# Shaping a nanobody against a bacterial kinase

The starting design is a 126-residue nanobody set against bacterial UDP-N-acetylglucosamine kinase, possibly a single domain of it. Its CDR3 loop runs along a target strand and reaches an adjacent helix, which CDR2 and the framework also touch.

Target sequence: MSPNVYIVAGPNGAGKTTFAREFLPNYVKCLEFANADLIAEGISPFSPEQAAIRAGRLMIEQIHLLANRSSDFGFETTLAGKSYVRLLADLKSKDYRIYLYFL

Starting binder: QVQLQESGGGLVAAGGSLRLSCAASGNVSNIGATGWYRQAPGKERELVASILLGSETDYADSVKGRFTISRDNAKNTVYLAMASLKPEDTAVYYCAAFALESIGGNRPIGELDLYWGQGTQVTVSS

Backbone model:
């Protein structure tokens, strides 16, 4: 059975986190969720630039850990300004089904 | 469904140039990203260059300044212009595309599938 990844995409302020909090656990029964902005908010309100870079790295590490275990998970992104092509191709190589929700 | 056909590979002397083409057919309006990968014998496949629907591009460090990815929407074709070729660039080059297949309903959701071409050999001689 192929594992699933659920990507919630859209501009900041589009309601991505609100949608993900309702949809992932309740509709698709997915409790693993990675979000770099939430990680940065939890790490450092006094050094947002450094926290943003570290939070992004931590999110990618979490995704790889989950993918190596073939766990279902979700993450939220704007898809802007970054190429996710390498990450998405890696997930496909691990037999993931990739679902994309645009807000 | 998307089908991809590569062309333009061949044998070239070091310092030379080639242009690879990736012609897409089928549901081409659903393509959100197209990229070129390469695989040398005994090595893992690596992403060389990518181009998004909005024309944003990205390159592997090993090819920056030498390779250029571009798109011709009228021909549904993505190109990789390769200049200053080195023997290390010898590989099979694969075109790949991510395409979104709509899942029904009222929400803008879809499944993202990855499609591959058959590959084209590039050989750079010393």
């Amino acid at each position: 059975m192929s594992p699933n990844v659920y990507i919630v995409a859209g501009p900041n302020g589009a309601g991505k986190t609100t949608f993900a909090r309702e949809f992932l656990p309740n509709y698709v029964k997915c409790l693993e969720f990675a979000n770099a902005d939430l990680i940065a908010e939890g790490i450092s309100p006094f050094s947002p630039e450094q926290a943003a870079i570290r939070a992004g790295r931590l999110m990618i590490e979490q995704i790889h850990l989950l993918a190596n275990r073939s766990s279902d998970f979700g993450f939220e992104t704007t898809l802007a300004g970054k190429s996710y092509v390498r990450l998405l191709a890696d997930l496909k190589s691990k037999d993931y089904r990739i679902y994309l929700y645009f807000l | 469904q998307v089908q991809l056909q590569e062309s333009g590979g061949g044998l070239v002397a070091a310092g030379g140039s080639l242009r690879l083409s990736c012609a897409a057919s089928g549901n081409v309006s659903n393509i959100g990203a197209t990229g070129w990968y390469r695989q040398a014998p005994g090595k893992e496949r690596e992403l060389v260059a990518s181009i998004l629907l909005g024309s944003e591009t990205d390159y592997a460090d090993s090819v920056k300044g030498r390779f250029t990815i571009s798109r011709d929407n009228a021909k549904n074709t993505v190109y990789l212009a390769m200049a200053s070729l080195k023997p290390e660039d010898t590989a099979v080059y694969y075109c790949a595309a991510f395409a979104l297949e709509s899942i029904g309903g009222n929400r803008p959701i879809g499944e993202l599938d990855l499609y591959w071409g058959q590959g084209t050999q590039v050989t750079v001689s010393s």

All structures and binding effects here are computed, with none measured in a laboratory. Numbering is sequential along each chain rather than by an antibody scheme. Mutations are always in the binder, and each variant is built from and compared with the incumbent, the best design so far.

## CDR3 and its surroundings

Is G32L/P108R predicted to be tolerated without loss of affinity? Binder G32, in CDR1, has no stable contact, while P108, in CDR3, rests against target F102.

Result: Yes, predicted affinity even improves, and this becomes the incumbent. L32 grazes target L100 and F102. R108 touches target L103 and hydrogen-bonds with the backbone of F102. Replacing proline frees a backbone NH, which may help strand pairing, though either mutation could contribute.

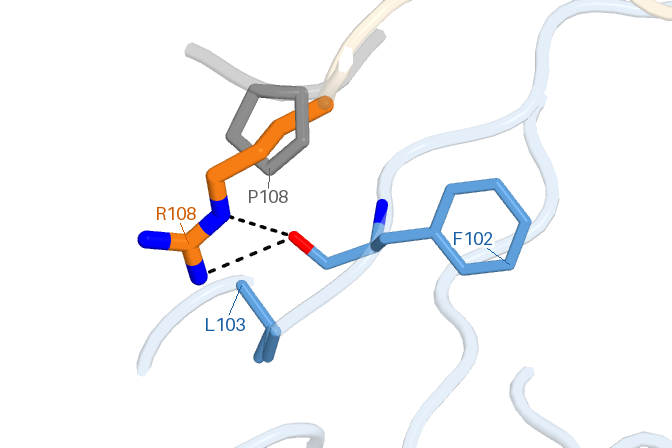
P108R beside target F102 and L103, with the old side chain gray, the new one orange and target residues blue. Dashes in these pictures mark polar contacts in a single prediction; a bond that most other predictions lack is treated as absent in the text.

Would F98V/E111Y likely compromise the binder's hold? Binder F98 lies against target helix residues L88, A89 and K92. E111 forms a salt bridge with target R97 and touches Y99.

Result: Yes, probably severely. No reliable bound arrangement emerges. Losing the ring, the charge or both could be responsible.

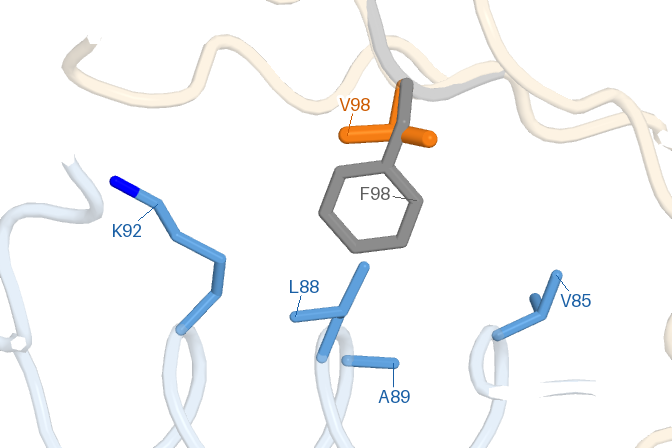
F98V overlaid on the earlier pose, near target V85, L88, A89 and K92.

How is binding affected by G110A? Binder G110 shares a backbone hydrogen bond with target L100.

Result: Very negatively, in the prediction. The bond survives and binder L112 gains target L100, but binder L100, R108 and L114 each lose contact with a partner. Perhaps the loop needs glycine's smallness or backbone freedom.

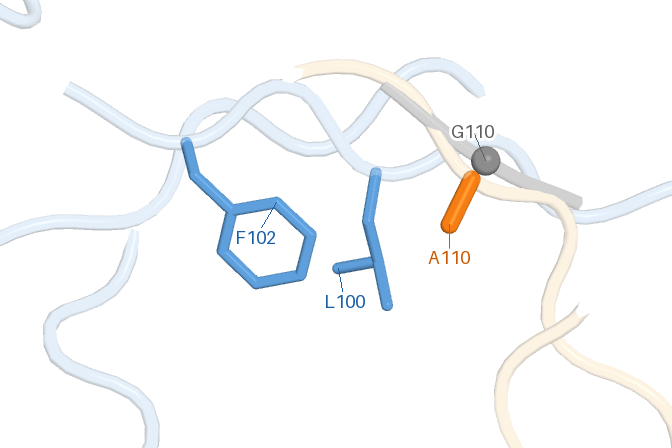
G110A near target L100 and F102.

Does L100G/I109V gain or lose affinity? Binder L100 covers target L100 and F102, and I109 meets target Y101.

Result: It loses predicted affinity. V109 retains Y101, but G100 has no lasting contact, and binder I103 and R108 lose interactions. Uncovering the hydrophobic patch is the likelier cause, though neither mutation is isolated.

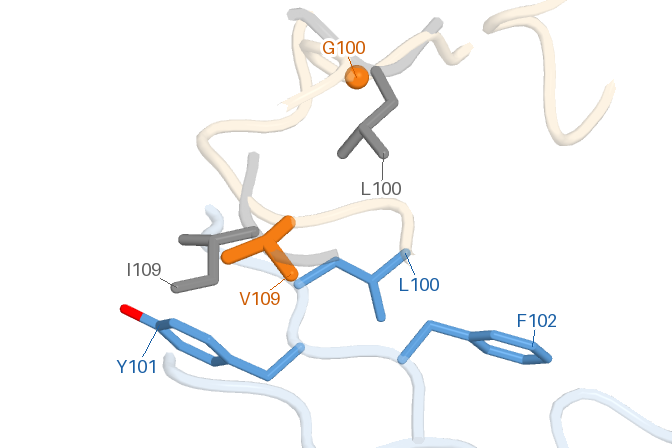
L100G/I109V near target L100, Y101 and F102.

Is N106S expected to be tolerated? Binder N106, in CDR3, has no regular partner on the target.

Result: Yes, with predicted affinity essentially unchanged, so the incumbent stays. Serine also stays clear of the target, suggesting little is at stake in this polar swap.

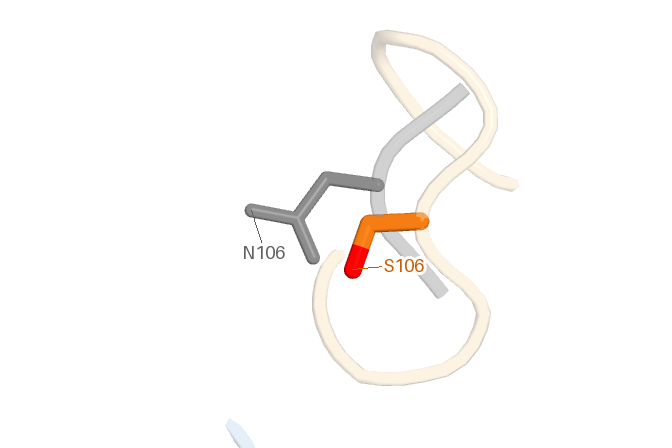
N106S, with no target residue close enough to draw.

Would L112G likely loosen the hold? Binder L112 nestles against target I98 and pairs with its backbone.

Result: Yes, the modelled hold weakens. G112 loses both interactions and the binder sits differently. Leucine probably helps keep the paired strands aligned.

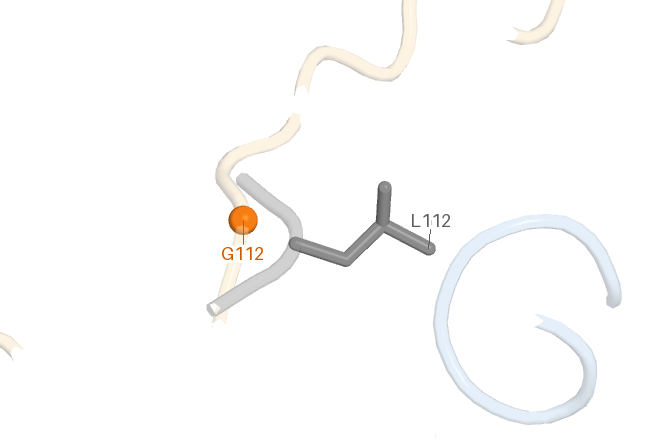
L112G, with the old binder overlaid on the new pose.

How does binding respond to S102W/I109V? Binder S102 makes no persistent contact, while I109 touches target Y101.

Result: Positively, by prediction, giving a new incumbent. W102 meets target F102, V109 keeps Y101, and binder E56 gains target K82, although binder L47 and R108 shed some packing. Aromatic contact may help, but the gain belongs to the pair.

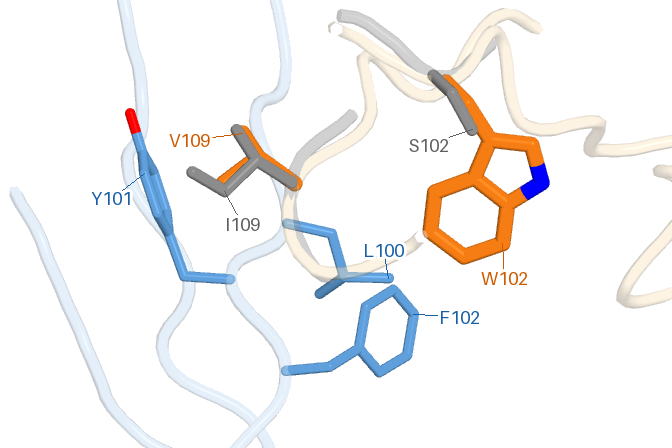
S102W/I109V near target L100, Y101 and F102.

## CDR2 and the flanks of the site

Does T57Y/W102L raise or lower affinity? Binder T57, in CDR2, brushes target K82, and W102 leans on target F102.

Result: Neither; predicted affinity is about conserved, and the incumbent stays. Y57 still only brushes K82, and L102 disengages. New contacts, including binder L32 with target F102, may compensate.

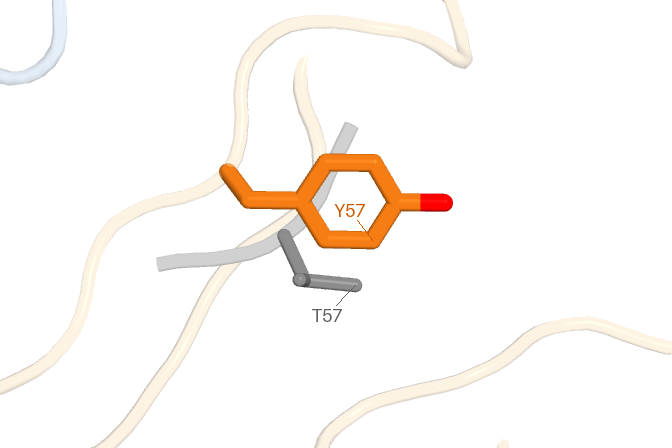
T57Y, with no target residue near enough to show.

Is D58E/E111Y predicted to preserve affinity? Binder D58, in CDR2, contacts target K82, while E111 engages target R97 and Y99.

Result: No, predicted affinity falls sharply, and the binder finds no dependable placement. E111Y has now accompanied this outcome twice, making it suspect, though it is never tested alone.

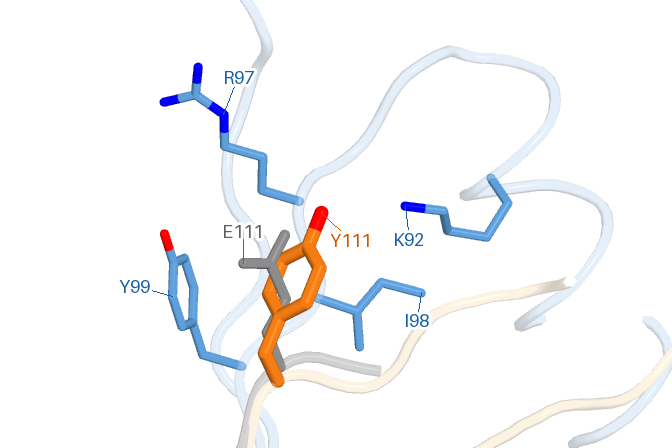
E111Y near target K92, R97, I98 and Y99.

Would S50L likely weaken the hold? Binder S50, in CDR2, lightly touches V85 on the target helix.

Result: Yes, the hold probably weakens. L50 presses against V85, binder F98 gains V85 too, and L112 gains target L88. These added contacts do not explain the loss; crowding is one possibility.

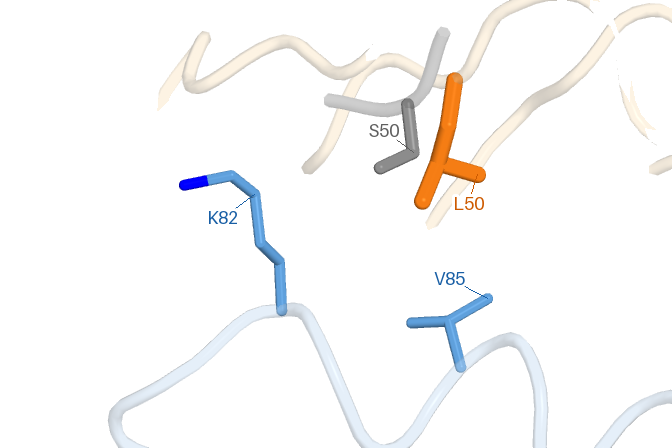
S50L near target K82 and V85.

How is binding affected by L52T? Binder L52, also in CDR2, just reaches target V85.

Result: Positively, in the model, and the variant becomes the incumbent. T52 lies against target Y84, binder A33 and F98 gain V85, and L112 gains target L88, though L114 leaves A89. The smaller side chain may let the helix settle closer.

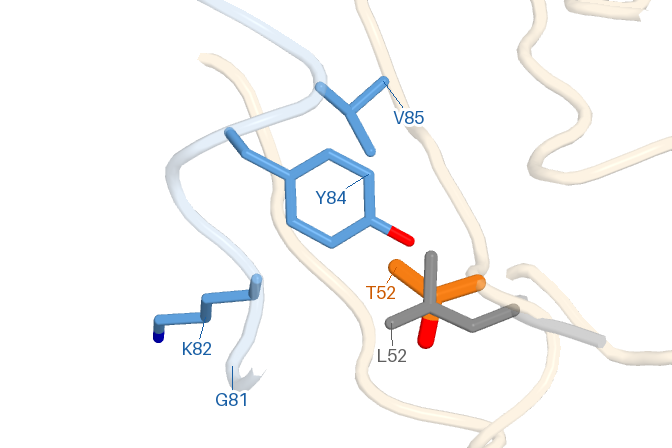
L52T near target G81, K82, Y84 and V85.

## Where CDR3 meets strand and helix

Does E111D gain or lose affinity? Binder E111 bridges to target R97 and lies along Y99.

Result: It loses a great deal of predicted affinity. D111 gives up both partners and merely skims target I98. Aspartate keeps the charge but is one methylene shorter, so reach appears to matter.

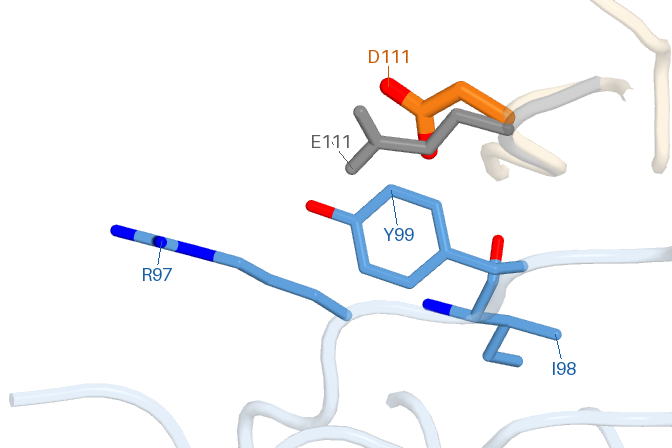
E111D near target R97, I98 and Y99.

Is D113E expected to be tolerated? In the incumbent, binder D113 forms a salt bridge with target K92.

Result: Yes, predicted affinity hardly moves, and the incumbent stays. E113 makes only glancing contact with K92, suggesting this bridge is less important than the one to target R97.

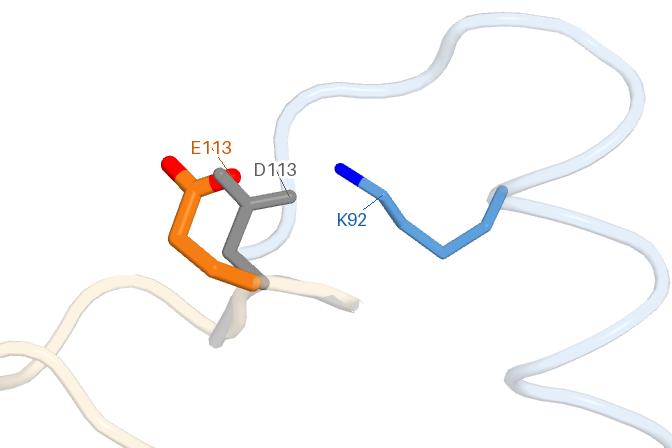
D113E beside target K92.

Would T57G/W102F likely compromise the hold? Binder T57 grazes target K82, and W102 rests on target F102.

Result: Unlikely; the hold probably stays about the same, and the incumbent remains. Binder G57 and F102 lightly touch those same partners. Tryptophan itself seems dispensable, at least in these combinations.

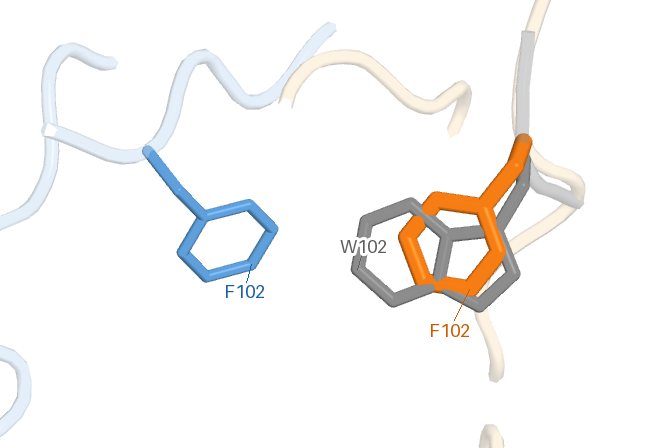
Binder W102F beside target F102.

How does binding respond to R108M/E111L? Binder R108 pairs with the backbone of target F102, while E111 engages target R97 and Y99.

Result: Negatively, according to the prediction. M108 keeps the backbone bond, and L111 touches R97 and Y99 but cannot form a salt bridge. That retained packing may explain a milder loss than with E111D, although R108M complicates the comparison.

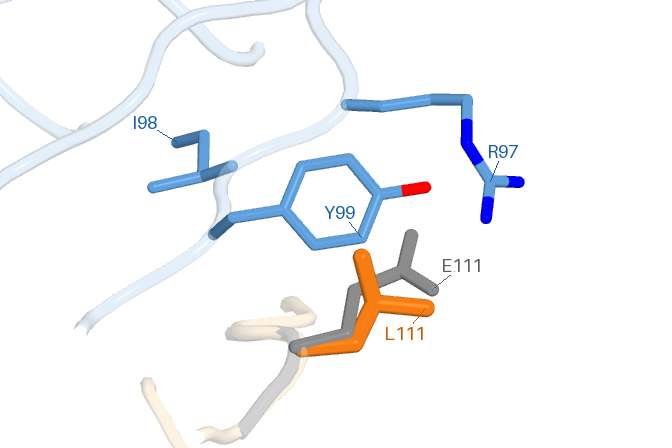
E111L near target R97, I98 and Y99.

Does L114Q raise or lower affinity? Binder L114 sits against target K92.

Result: It lowers predicted affinity. Q114 only skims K92, and new helix contacts from binder Y37 and F98 do not make up the difference. Leucine probably suits the lysine's hydrocarbon stem better than a polar amide does.

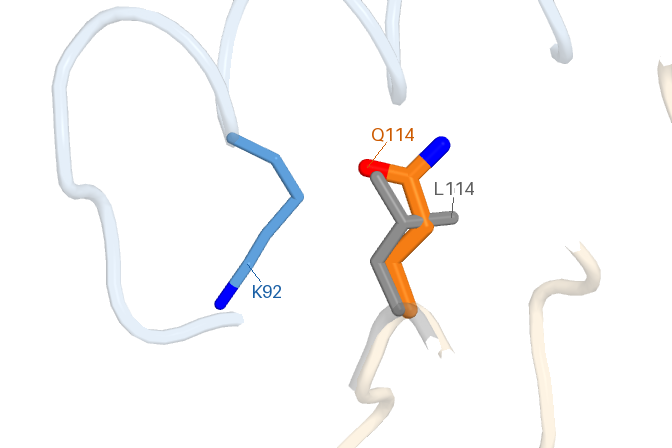
L114Q beside target K92.

## The helix and the loop before it

Is F98R/D113Y predicted to be tolerated? Binder F98 covers target V85, L88 and A89, and D113 pairs with target K92.

Result: No, predicted affinity drops steeply, and no credible complex emerges. Placing a positive charge on a hydrophobic patch while removing an acid near K92 could hurt in both places.

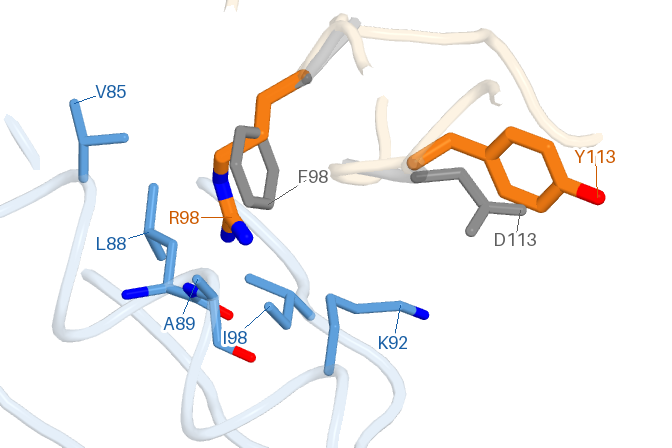
F98R/D113Y overlaid on the earlier pose, near target V85, L88, A89, K92 and I98.

Would F98V/D113E likely loosen the hold? Again, binder F98 covers target V85, L88 and A89, while D113 bridges to target K92.

Result: Yes, probably by a wide margin. E113 keeps the salt bridge here, but V98 scarcely reaches V85 and L88. Since D113E alone is about neutral, the evidence points to F98V, with valine apparently too small for this patch.

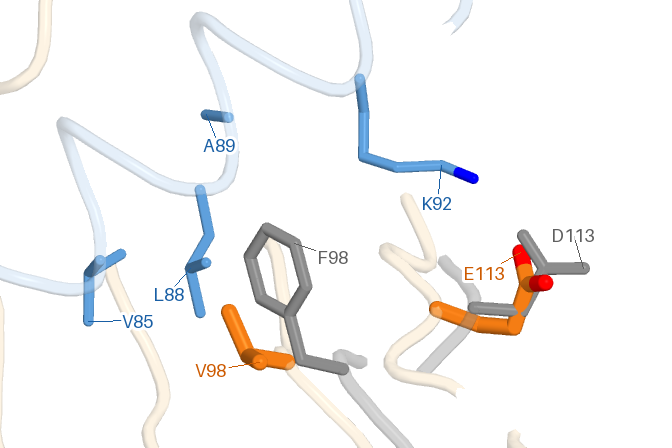
F98V/D113E near target V85, L88, A89 and K92.

How is binding affected by T52P/D58Q? Binder T52 contacts target Y84, and D58 contacts target K82.

Result: Negatively, as modelled. P52 shifts to target V85, which binder A33 and F98 lose, and Q58 only brushes target K82 and S83. Proline may distort CDR2, or the missing negative charge near K82 may matter.

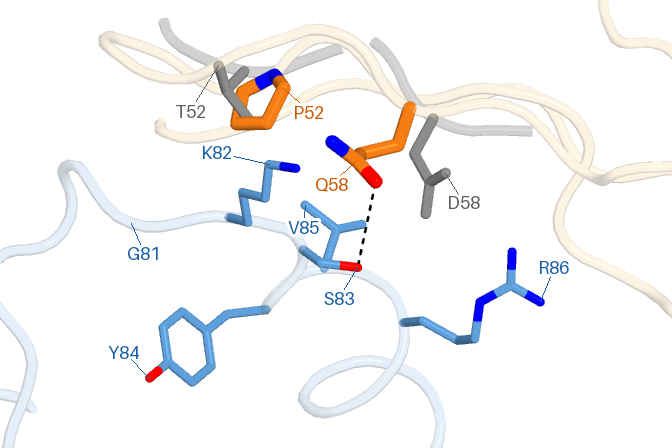
T52P/D58Q near target G81, K82, S83, Y84, V85 and R86.

## What this target wants

The best design carries G32L/L52T/S102W/P108R/I109V. It is predicted to bind far better than the start, with moderate confidence in its interface.

Final binder: QVQLQESGGGLVAAGGSLRLSCAASGNVSNILATGWYRQAPGKERELVASITLGSETDYADSVKGRFTISRDNAKNTVYLAMASLKPEDTAVYYCAAFALEWIGGNRRVGELDLYWGQGTQVTVSS

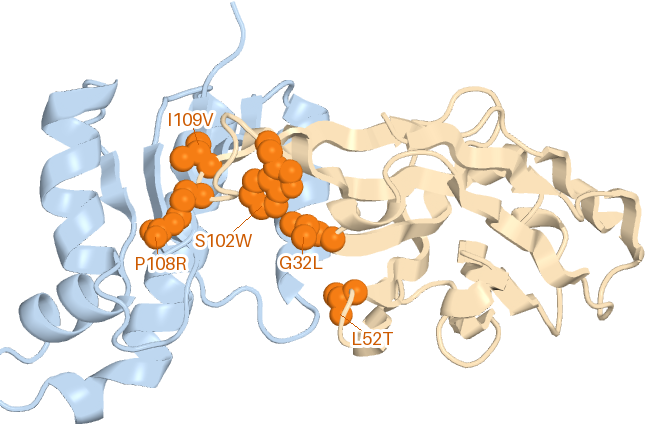
The final complex, with the target pale blue, the binder pale orange and side chains changed from the start as orange spheres.

Along the target strand, the predictions favor backbone pairing from binder positions 108, 110 and 112 to target F102, L100 and I98. They favor glycine at 110, a glutamate at 111 that reaches target R97, leucine at 112 and probably a hydrophobic residue at 100.

Against the target helix, they favor binder F98 over V85, L88 and A89, leucine at 114 beside K92, and modest side chains in CDR2: serine at 50 and threonine at 52. Binder positions 57, 102 and 106 appear more forgiving, and 113 accepts either acid.

The changes to avoid, on these predictions, are shrinking binder F98 or L112, enlarging G110 or S50, shortening or neutralizing E111, and making L114 polar. Extra contacts alone do not promise a better design.